Researcher: A helical phenylalanine, with leucines and a tryptophan nearby, marks this site on a bacterial phosphoribosyl-AMP cyclohydrolase. The binder is a 77-residue minibinder.

The target sequence: MNQNLLWFEKLKFNNQDLIPAIAQDYRDGTVLMMAWMNSESIQKTLSTGEAHYWSRSRSQLWHKGATSGHIQKVKELFYDCDGDTILLKVEQIGDIACHTGARSCFFNAVPIYPQS

The starting binder, our first lead: NLIERRRIAKLFRKYDRRLYLYVIAALRRFGPGSPQYLEANSYAEQWKAAAKNSKTGAEFERISLELIRKAKAVANQ

What kind of evidence do we have?

Modeller: Every structure and binding outcome here is computed rather than measured.

Researcher: On the binder's first helix, Arg17 hydrogen-bonds to the backbone of target Leu11 and rests against target Phe13, while Ala25 touches target Leu5. Does the R17F/A25V mutant gain or lose affinity compared with the start?

Modeller: It loses a great deal of predicted affinity, so the start remains the lead. No reliable bound arrangement emerges. Phenylalanine cannot make arginine's hydrogen bond, and valine may crowd target Leu5, but their effects can't be separated.

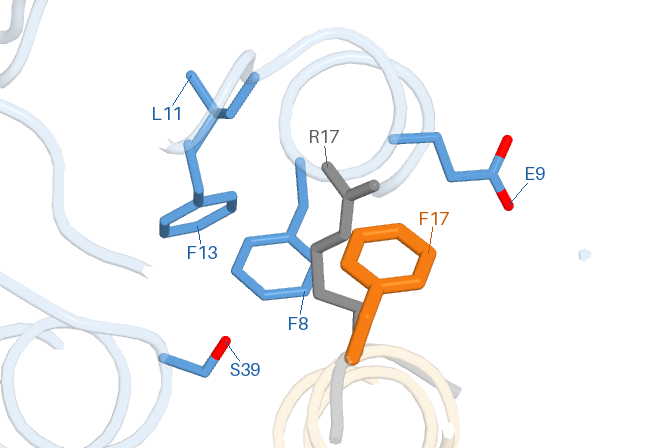
R17F beside target Phe8, Glu9, Leu11, Phe13 and Ser39, with the old side chain gray, the new one orange and target residues blue. In every panel, a dashed line is a polar contact in that particular model; the text counts only contacts that most of the models share.

Researcher: Also on that helix, binder Arg13 touches target Asp17, and binder Leu27 lies against target Leu46 and Ser47. Say whether R13K/L27Y raises binding.

Modeller: It doesn't; predicted binding falls sharply, and the lead stays. The model can't place this mutant with confidence. Tyrosine may be too bulky for leucine's spot, although the lysine could also contribute.

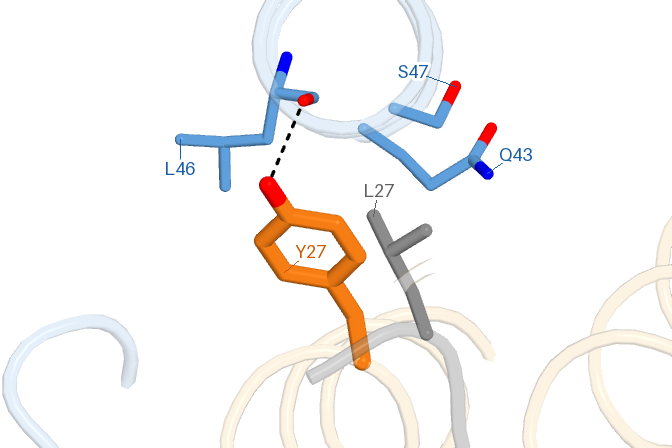
L27Y with target Gln43, Leu46 and Ser47.

Researcher: L27T/Y37T replaces that same leucine along with Tyr37, on the binder's second helix, which hydrogen-bonds to target Gln43 and touches target Ser47. Is this a stronger binder than the current lead?

Modeller: No, it is predicted to be about equivalent, and isn't kept. Binder Thr27 hydrogen-bonds to target Gln43 and touches Ser47, while binder Thr37 has no steady contact. Binder Arg13 gains a salt bridge to target Asp17. The new polar contacts may offset what the larger side chains supplied.

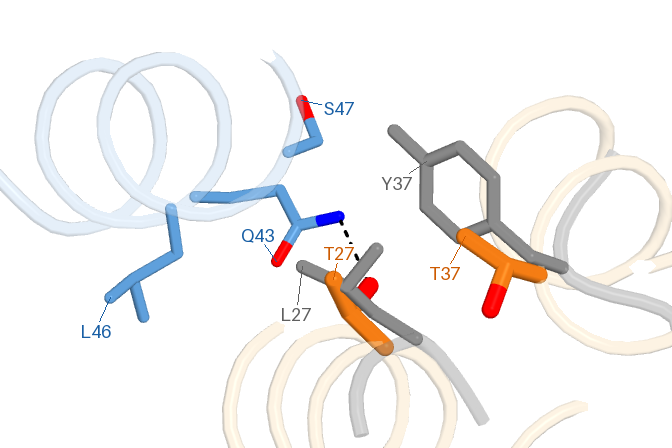
L27T/Y37T with target Gln43, Leu46 and Ser47.

Researcher: Binder Asp16, in the first helix, hydrogen-bonds to target Ser39. Tell me what D16I does to affinity.

Modeller: It leaves computed affinity about unchanged, so the lead holds. Isoleucine gives up the hydrogen bond and leans on target Asp17, suggesting that the bond is dispensable.

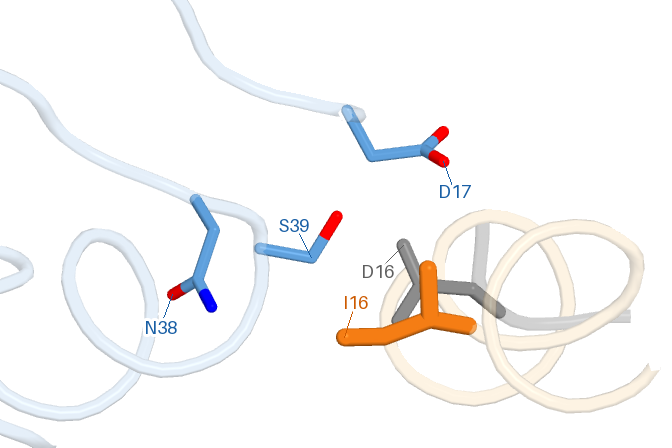
D16I near target Asp17, Asn38 and Ser39.

Researcher: D16R/P32E changes that aspartate and Pro32, a binder loop residue that grazes target Ser47. If these were the only differences from the current lead, would binding remain the same?

Modeller: No, it is predicted to increase, and this mutant becomes the lead. Binder Arg16 forms a salt bridge with Asp17 in a target loop, and binder Glu32 settles against target Ser47. Swapping a negative charge for a positive one beside an aspartate plausibly helps, though this pair doesn't isolate it.

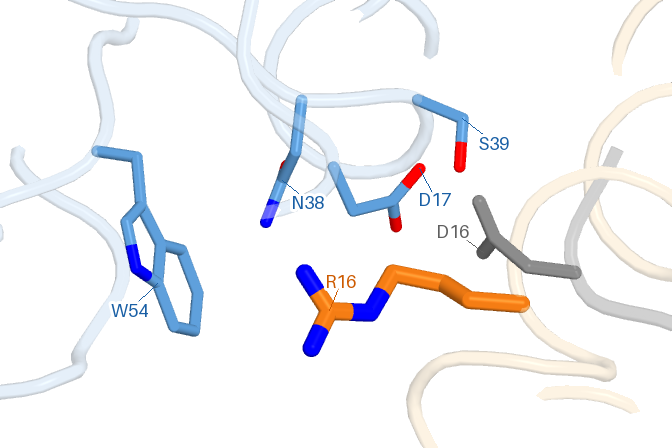
D16R with target Asp17, Asn38, Ser39 and Trp54.

Researcher: In the binder's first helix, Tyr20 lies across target Ser39, Glu40 and Gln43, and Arg28 touches target Asn4. Sort Y20R/R28H into stronger binder, weaker binder or no change.

Modeller: A much weaker binder in the prediction, with no dependable docking, so it is dropped. Flexible arginine may be a poor substitute for a flat ring against the target helix, even with a glutamate nearby. The histidine's share is unknown.

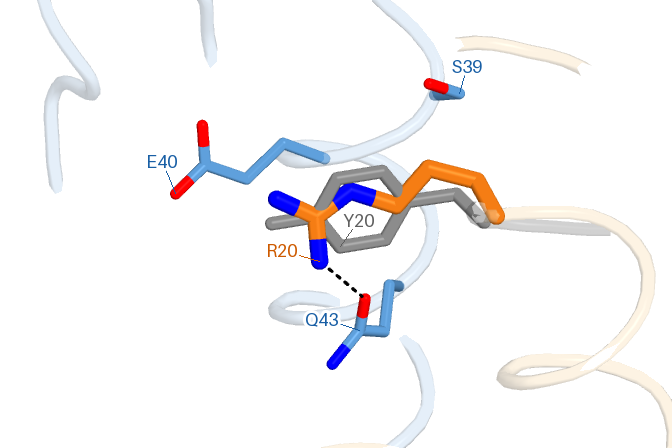
Y20R with target Ser39, Glu40 and Gln43.

Researcher: R28Q alone replaces the binder arginine touching target Asn4. Does it gain or lose affinity?

Modeller: It gains predicted affinity and is carried forward. Binder Gln28 still touches target Asn4, and now also contacts and hydrogen-bonds to target Trp7. The shorter, neutral amide probably fits beside the indole ring better than arginine does.

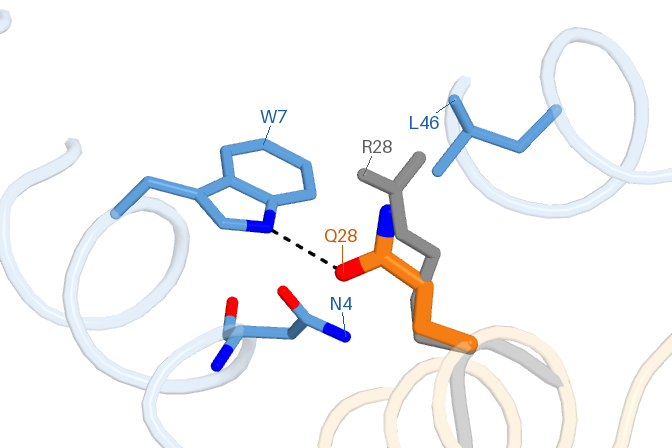
R28Q with target Asn4, Trp7 and Leu46.

Researcher: Binder Arg16 pairs with target Asp17 and touches Asn38, while binder Tyr37 hydrogen-bonds to target Gln43. Does R16E/Y37D raise binding?

Modeller: It doesn't; modelled binding is essentially flat, and the lead stays. Binder Glu16 touches target Ser39 but sits near the like charge of Asp17, and binder Asp37 has no steady partner. New salt bridges, from binder Arg13 to target Asp17 and binder Glu45 to target Lys44, may compensate.

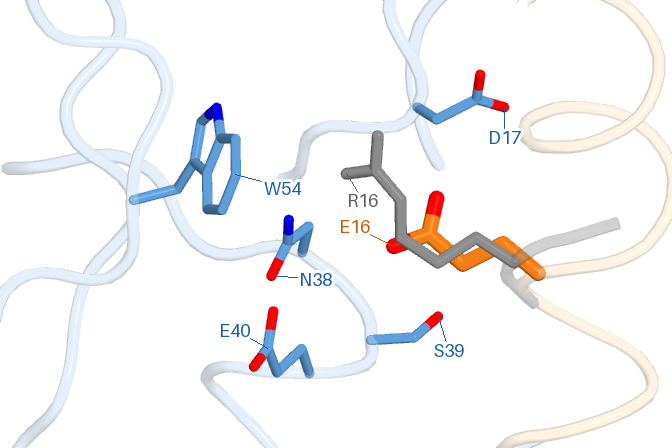
R16E among target Asp17, Asn38, Ser39, Glu40 and Trp54.

Researcher: R16K/Y20F changes that same salt-bridging arginine and the tyrosine spanning target Ser39, Glu40 and Gln43. Is it stronger than the current lead?

Modeller: No, it is predicted to be weaker, and is set aside. Lysine keeps the salt bridge and phenylalanine touches the same residues as tyrosine, so the main contacts don't explain the loss. Smaller ones disappear, including binder position 16 against target Asn38, but neither replacement can be singled out.

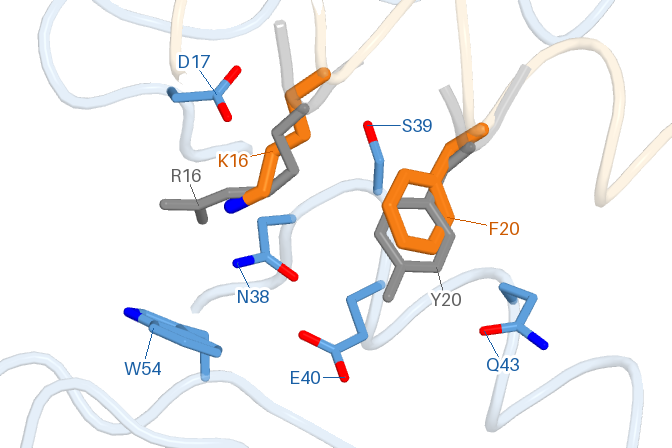
R16K/Y20F with target Asp17, Asn38, Ser39, Glu40, Gln43 and Trp54.

Researcher: Binder Glu32 now only brushes target Ser47, and Ala58, on the binder's third helix, has no steady target contact. What does E32P/A58Q do to affinity?

Modeller: It leaves predicted affinity about the same, and the lead keeps its glutamate. Proline brushes the same serine, and glutamine finds no partner. Since restoring proline seems to cost little, D16R probably supplied the gain in D16R/P32E.

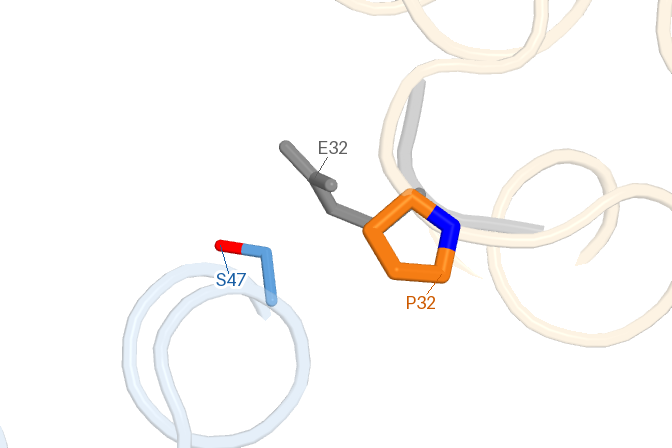
E32P beside target Ser47.

Researcher: Binder Leu21, in the first helix, nestles against target Leu5, Phe8 and Glu9. With L21M as the only difference, would binding remain the same?

Modeller: Yes, it is expected to stay about the same, so leucine remains. Methionine reaches the same residues, suggesting that this largely nonpolar patch accepts either similarly sized hydrophobic side chain.

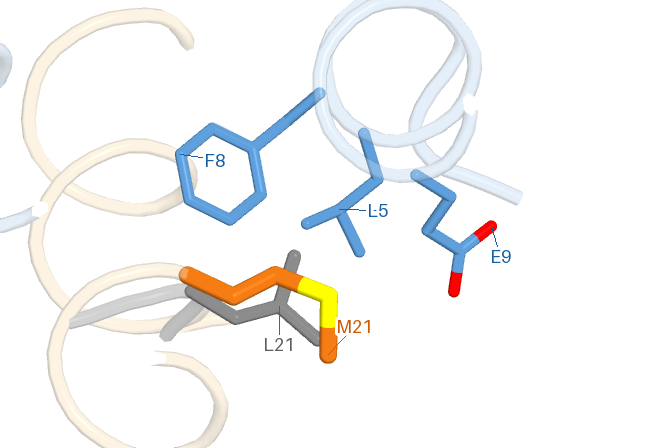
L21M with target Leu5, Phe8 and Glu9.

Researcher: Y20R/L27D replaces the binder's ring over target Ser39, Glu40 and Gln43, and its leucine against target Leu46 and Ser47. Stronger, weaker or no change?

Modeller: Far weaker by prediction, with no trustworthy bound structure, and the lead is unchanged. Both mutants containing Y20R fare badly, which casts suspicion on it without isolating it. A charged aspartate beside target Leu46 could also be costly.

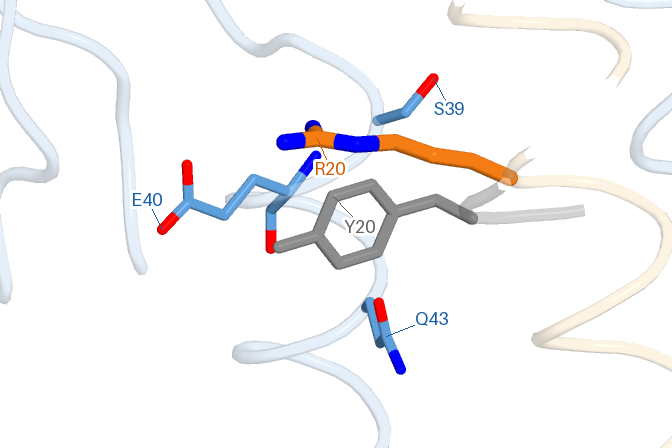
Y20R alongside target Ser39, Glu40 and Gln43.

Researcher: Binder Ile24, in the first helix, sits against target Phe8 and Gln43. Binder Glu45, in the second, has no steady contact. Does I24K/E45A gain or lose affinity?

Modeller: It loses heavily in computed affinity and isn't kept. Its placement is uncertain, but the lysine is the likelier cause, because burying a charge against target Phe8 would mean stripping away its water.

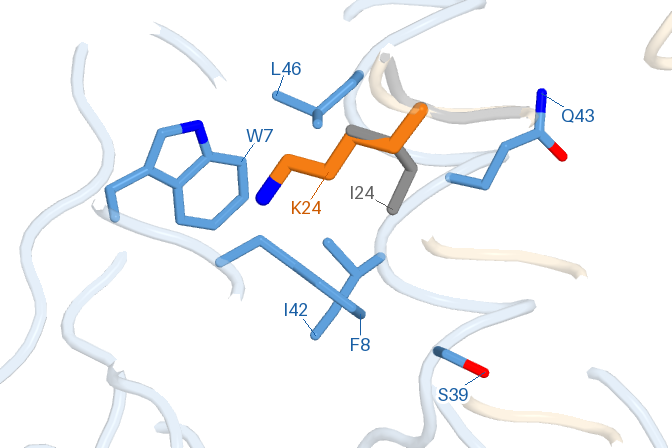
I24K, laid onto the earlier design's pose, with target Trp7, Phe8, Ser39, Ile42, Gln43 and Leu46.

Researcher: Phe12, in the binder's first helix, makes no lasting contact with the target. Say whether F12V raises binding.

Modeller: It does in the prediction, and this becomes the current lead. Valine makes no lasting contact either, so the contacts don't explain the gain. An indirect effect on how the helix sits is possible.

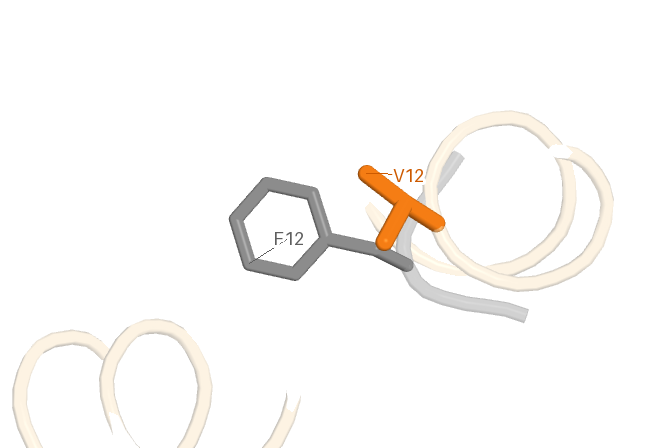
F12V, with no target residue close enough to be drawn.

Researcher: Binder Arg13 now touches target Gln16 and Asp17, and binder Tyr37 still hydrogen-bonds to target Gln43. Is R13L/Y37D a stronger binder?

Modeller: Yes, it is modelled as stronger, and both replacements carry forward. Binder Leu13 only skims target Asn15, Gln16 and Asp17, and binder Asp37 hardly reaches target Gln43, which now hydrogen-bonds to binder Asn41. That handover may cover for the tyrosine, but the source of the gain is unclear.

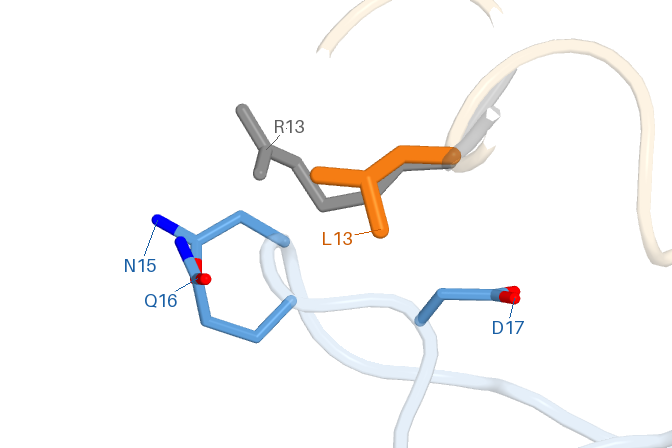
R13L with target Asn15, Gln16 and Asp17.

Researcher: L13T/R16Y changes that lightly touching leucine and the binder arginine that pairs with target Asp17 and contacts Asn38. What does it do to affinity?

Modeller: It lowers predicted affinity greatly, so the lead stands. Binder Tyr16 touches target Asp17, Asn38 and Ser39, and hydrogen-bonds to target Asn38 and the Glu40 backbone. Yet the salt bridges to target Asp17 from binder positions 16 and 17 both vanish. Leaving that charge unpaired may outweigh the added contacts, though the threonine could matter too.

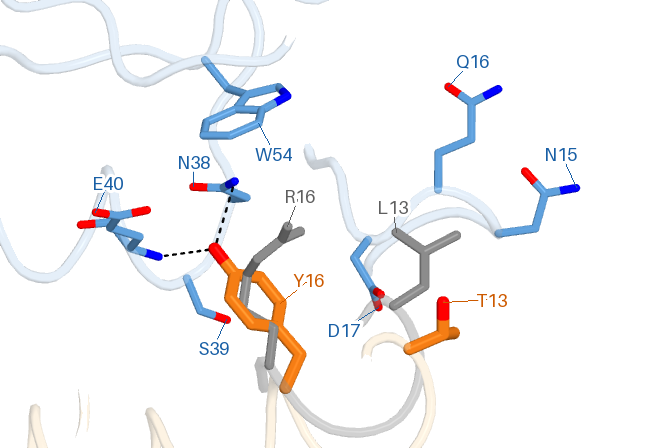
L13T/R16Y with target Asn15, Gln16, Asp17, Asn38, Ser39, Glu40 and Trp54.

Researcher: Binder Arg17 rests on target Phe13 and pairs with target Asp17. Binder Arg29, farther along the helix, grazes target Asn2 and Asn4. Would binding remain the same with only R17K/R29V?

Modeller: Yes, roughly the same as computed, and the mutant isn't adopted. Binder Lys17 lies against target Phe8, Glu9 and Phe13 and hydrogen-bonds to the target backbone at Glu9 and Leu11, perhaps making up for the lost salt bridge. Binder Val29 has no steady contact.

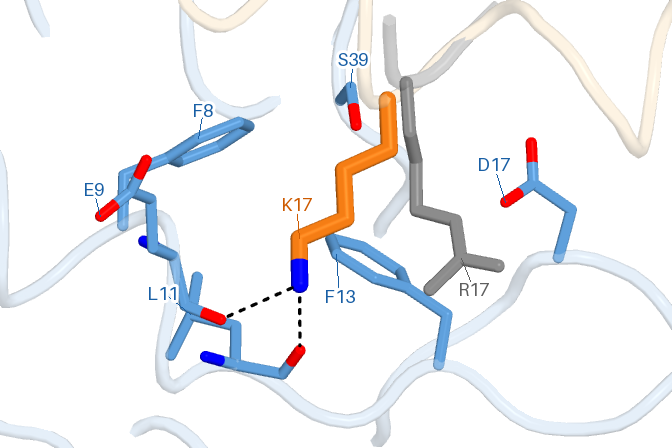
R17K with target Phe8, Glu9, Leu11, Phe13, Asp17 and Ser39.

Researcher: R17I alone replaces that arginine beside target Phe13 and Asp17. Which bin: stronger, weaker or no change?

Modeller: A weaker predicted binder, so arginine stays. Isoleucine touches target Phe8, Phe13 and Asp17, but its side chain offers neither a salt bridge nor a hydrogen bond. The position seems to prefer a long chain with a positive tip, as arginine and lysine both have.

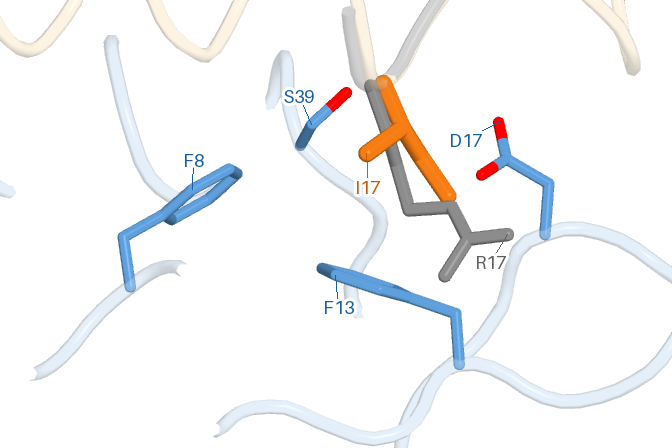
R17I with target Phe8, Phe13, Asp17 and Ser39.

Researcher: Which design ranks best overall?

Modeller: The one carrying F12V/R13L/D16R/R28Q/P32E/Y37D. It is predicted to bind far better than the start, and its interface is modelled with confidence.

Its sequence: NLIERRRIAKLVLKYRRRLYLYVIAALQRFGEGSPQDLEANSYAEQWKAAAKNSKTGAEFERISLELIRKAKAVANQ

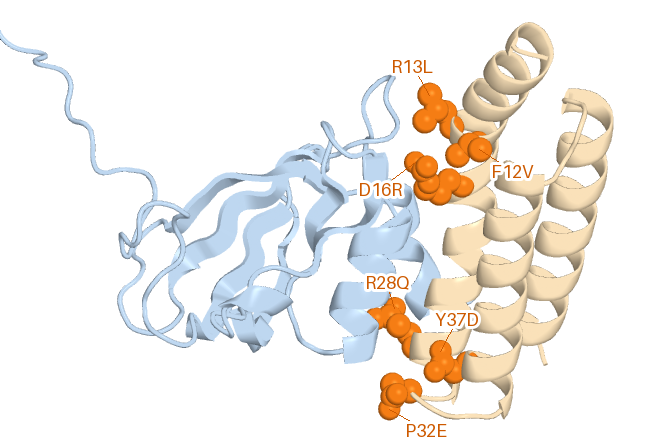
The whole final complex, with the target pale blue, the binder pale orange and side chains that differ from the start as orange spheres.

Researcher: What does this target want from a binder?

Modeller: The predictions favor an interface carried mainly by one helix with a hydrophobic middle. Binder Leu21, Ile24, Ala25 and Leu27 cover target Leu5, Phe8 and Leu46, with methionine tolerated at 21 and, in one paired mutant, threonine at 27. Binder Tyr20 lies along the target helix bearing Gln43, which binder Val23 also touches.

Around that middle, they favor matched polar groups: arginines at binder positions 16 and 17 for target Asp17, and glutamine at 28 for target Trp7. Lysine can serve at 17, and an acid at 16 is tolerated in a mutant where another arginine pairs with that aspartate. From the binder's second helix, Asn41 hydrogen-bonds to target Gln43 and Lys48 pairs with target Glu40. Valine at binder position 12 and the Leu13 and Asp37 pair are also favored, for reasons the contacts leave open.

The predictions argue against a hydrophobic replacement at binder position 17. Less certainly, because these replacements come in pairs, they disfavor changing Tyr20, or placing lysine at 24, tyrosine or aspartate at 27, or tyrosine at 16, however many contacts that ring adds.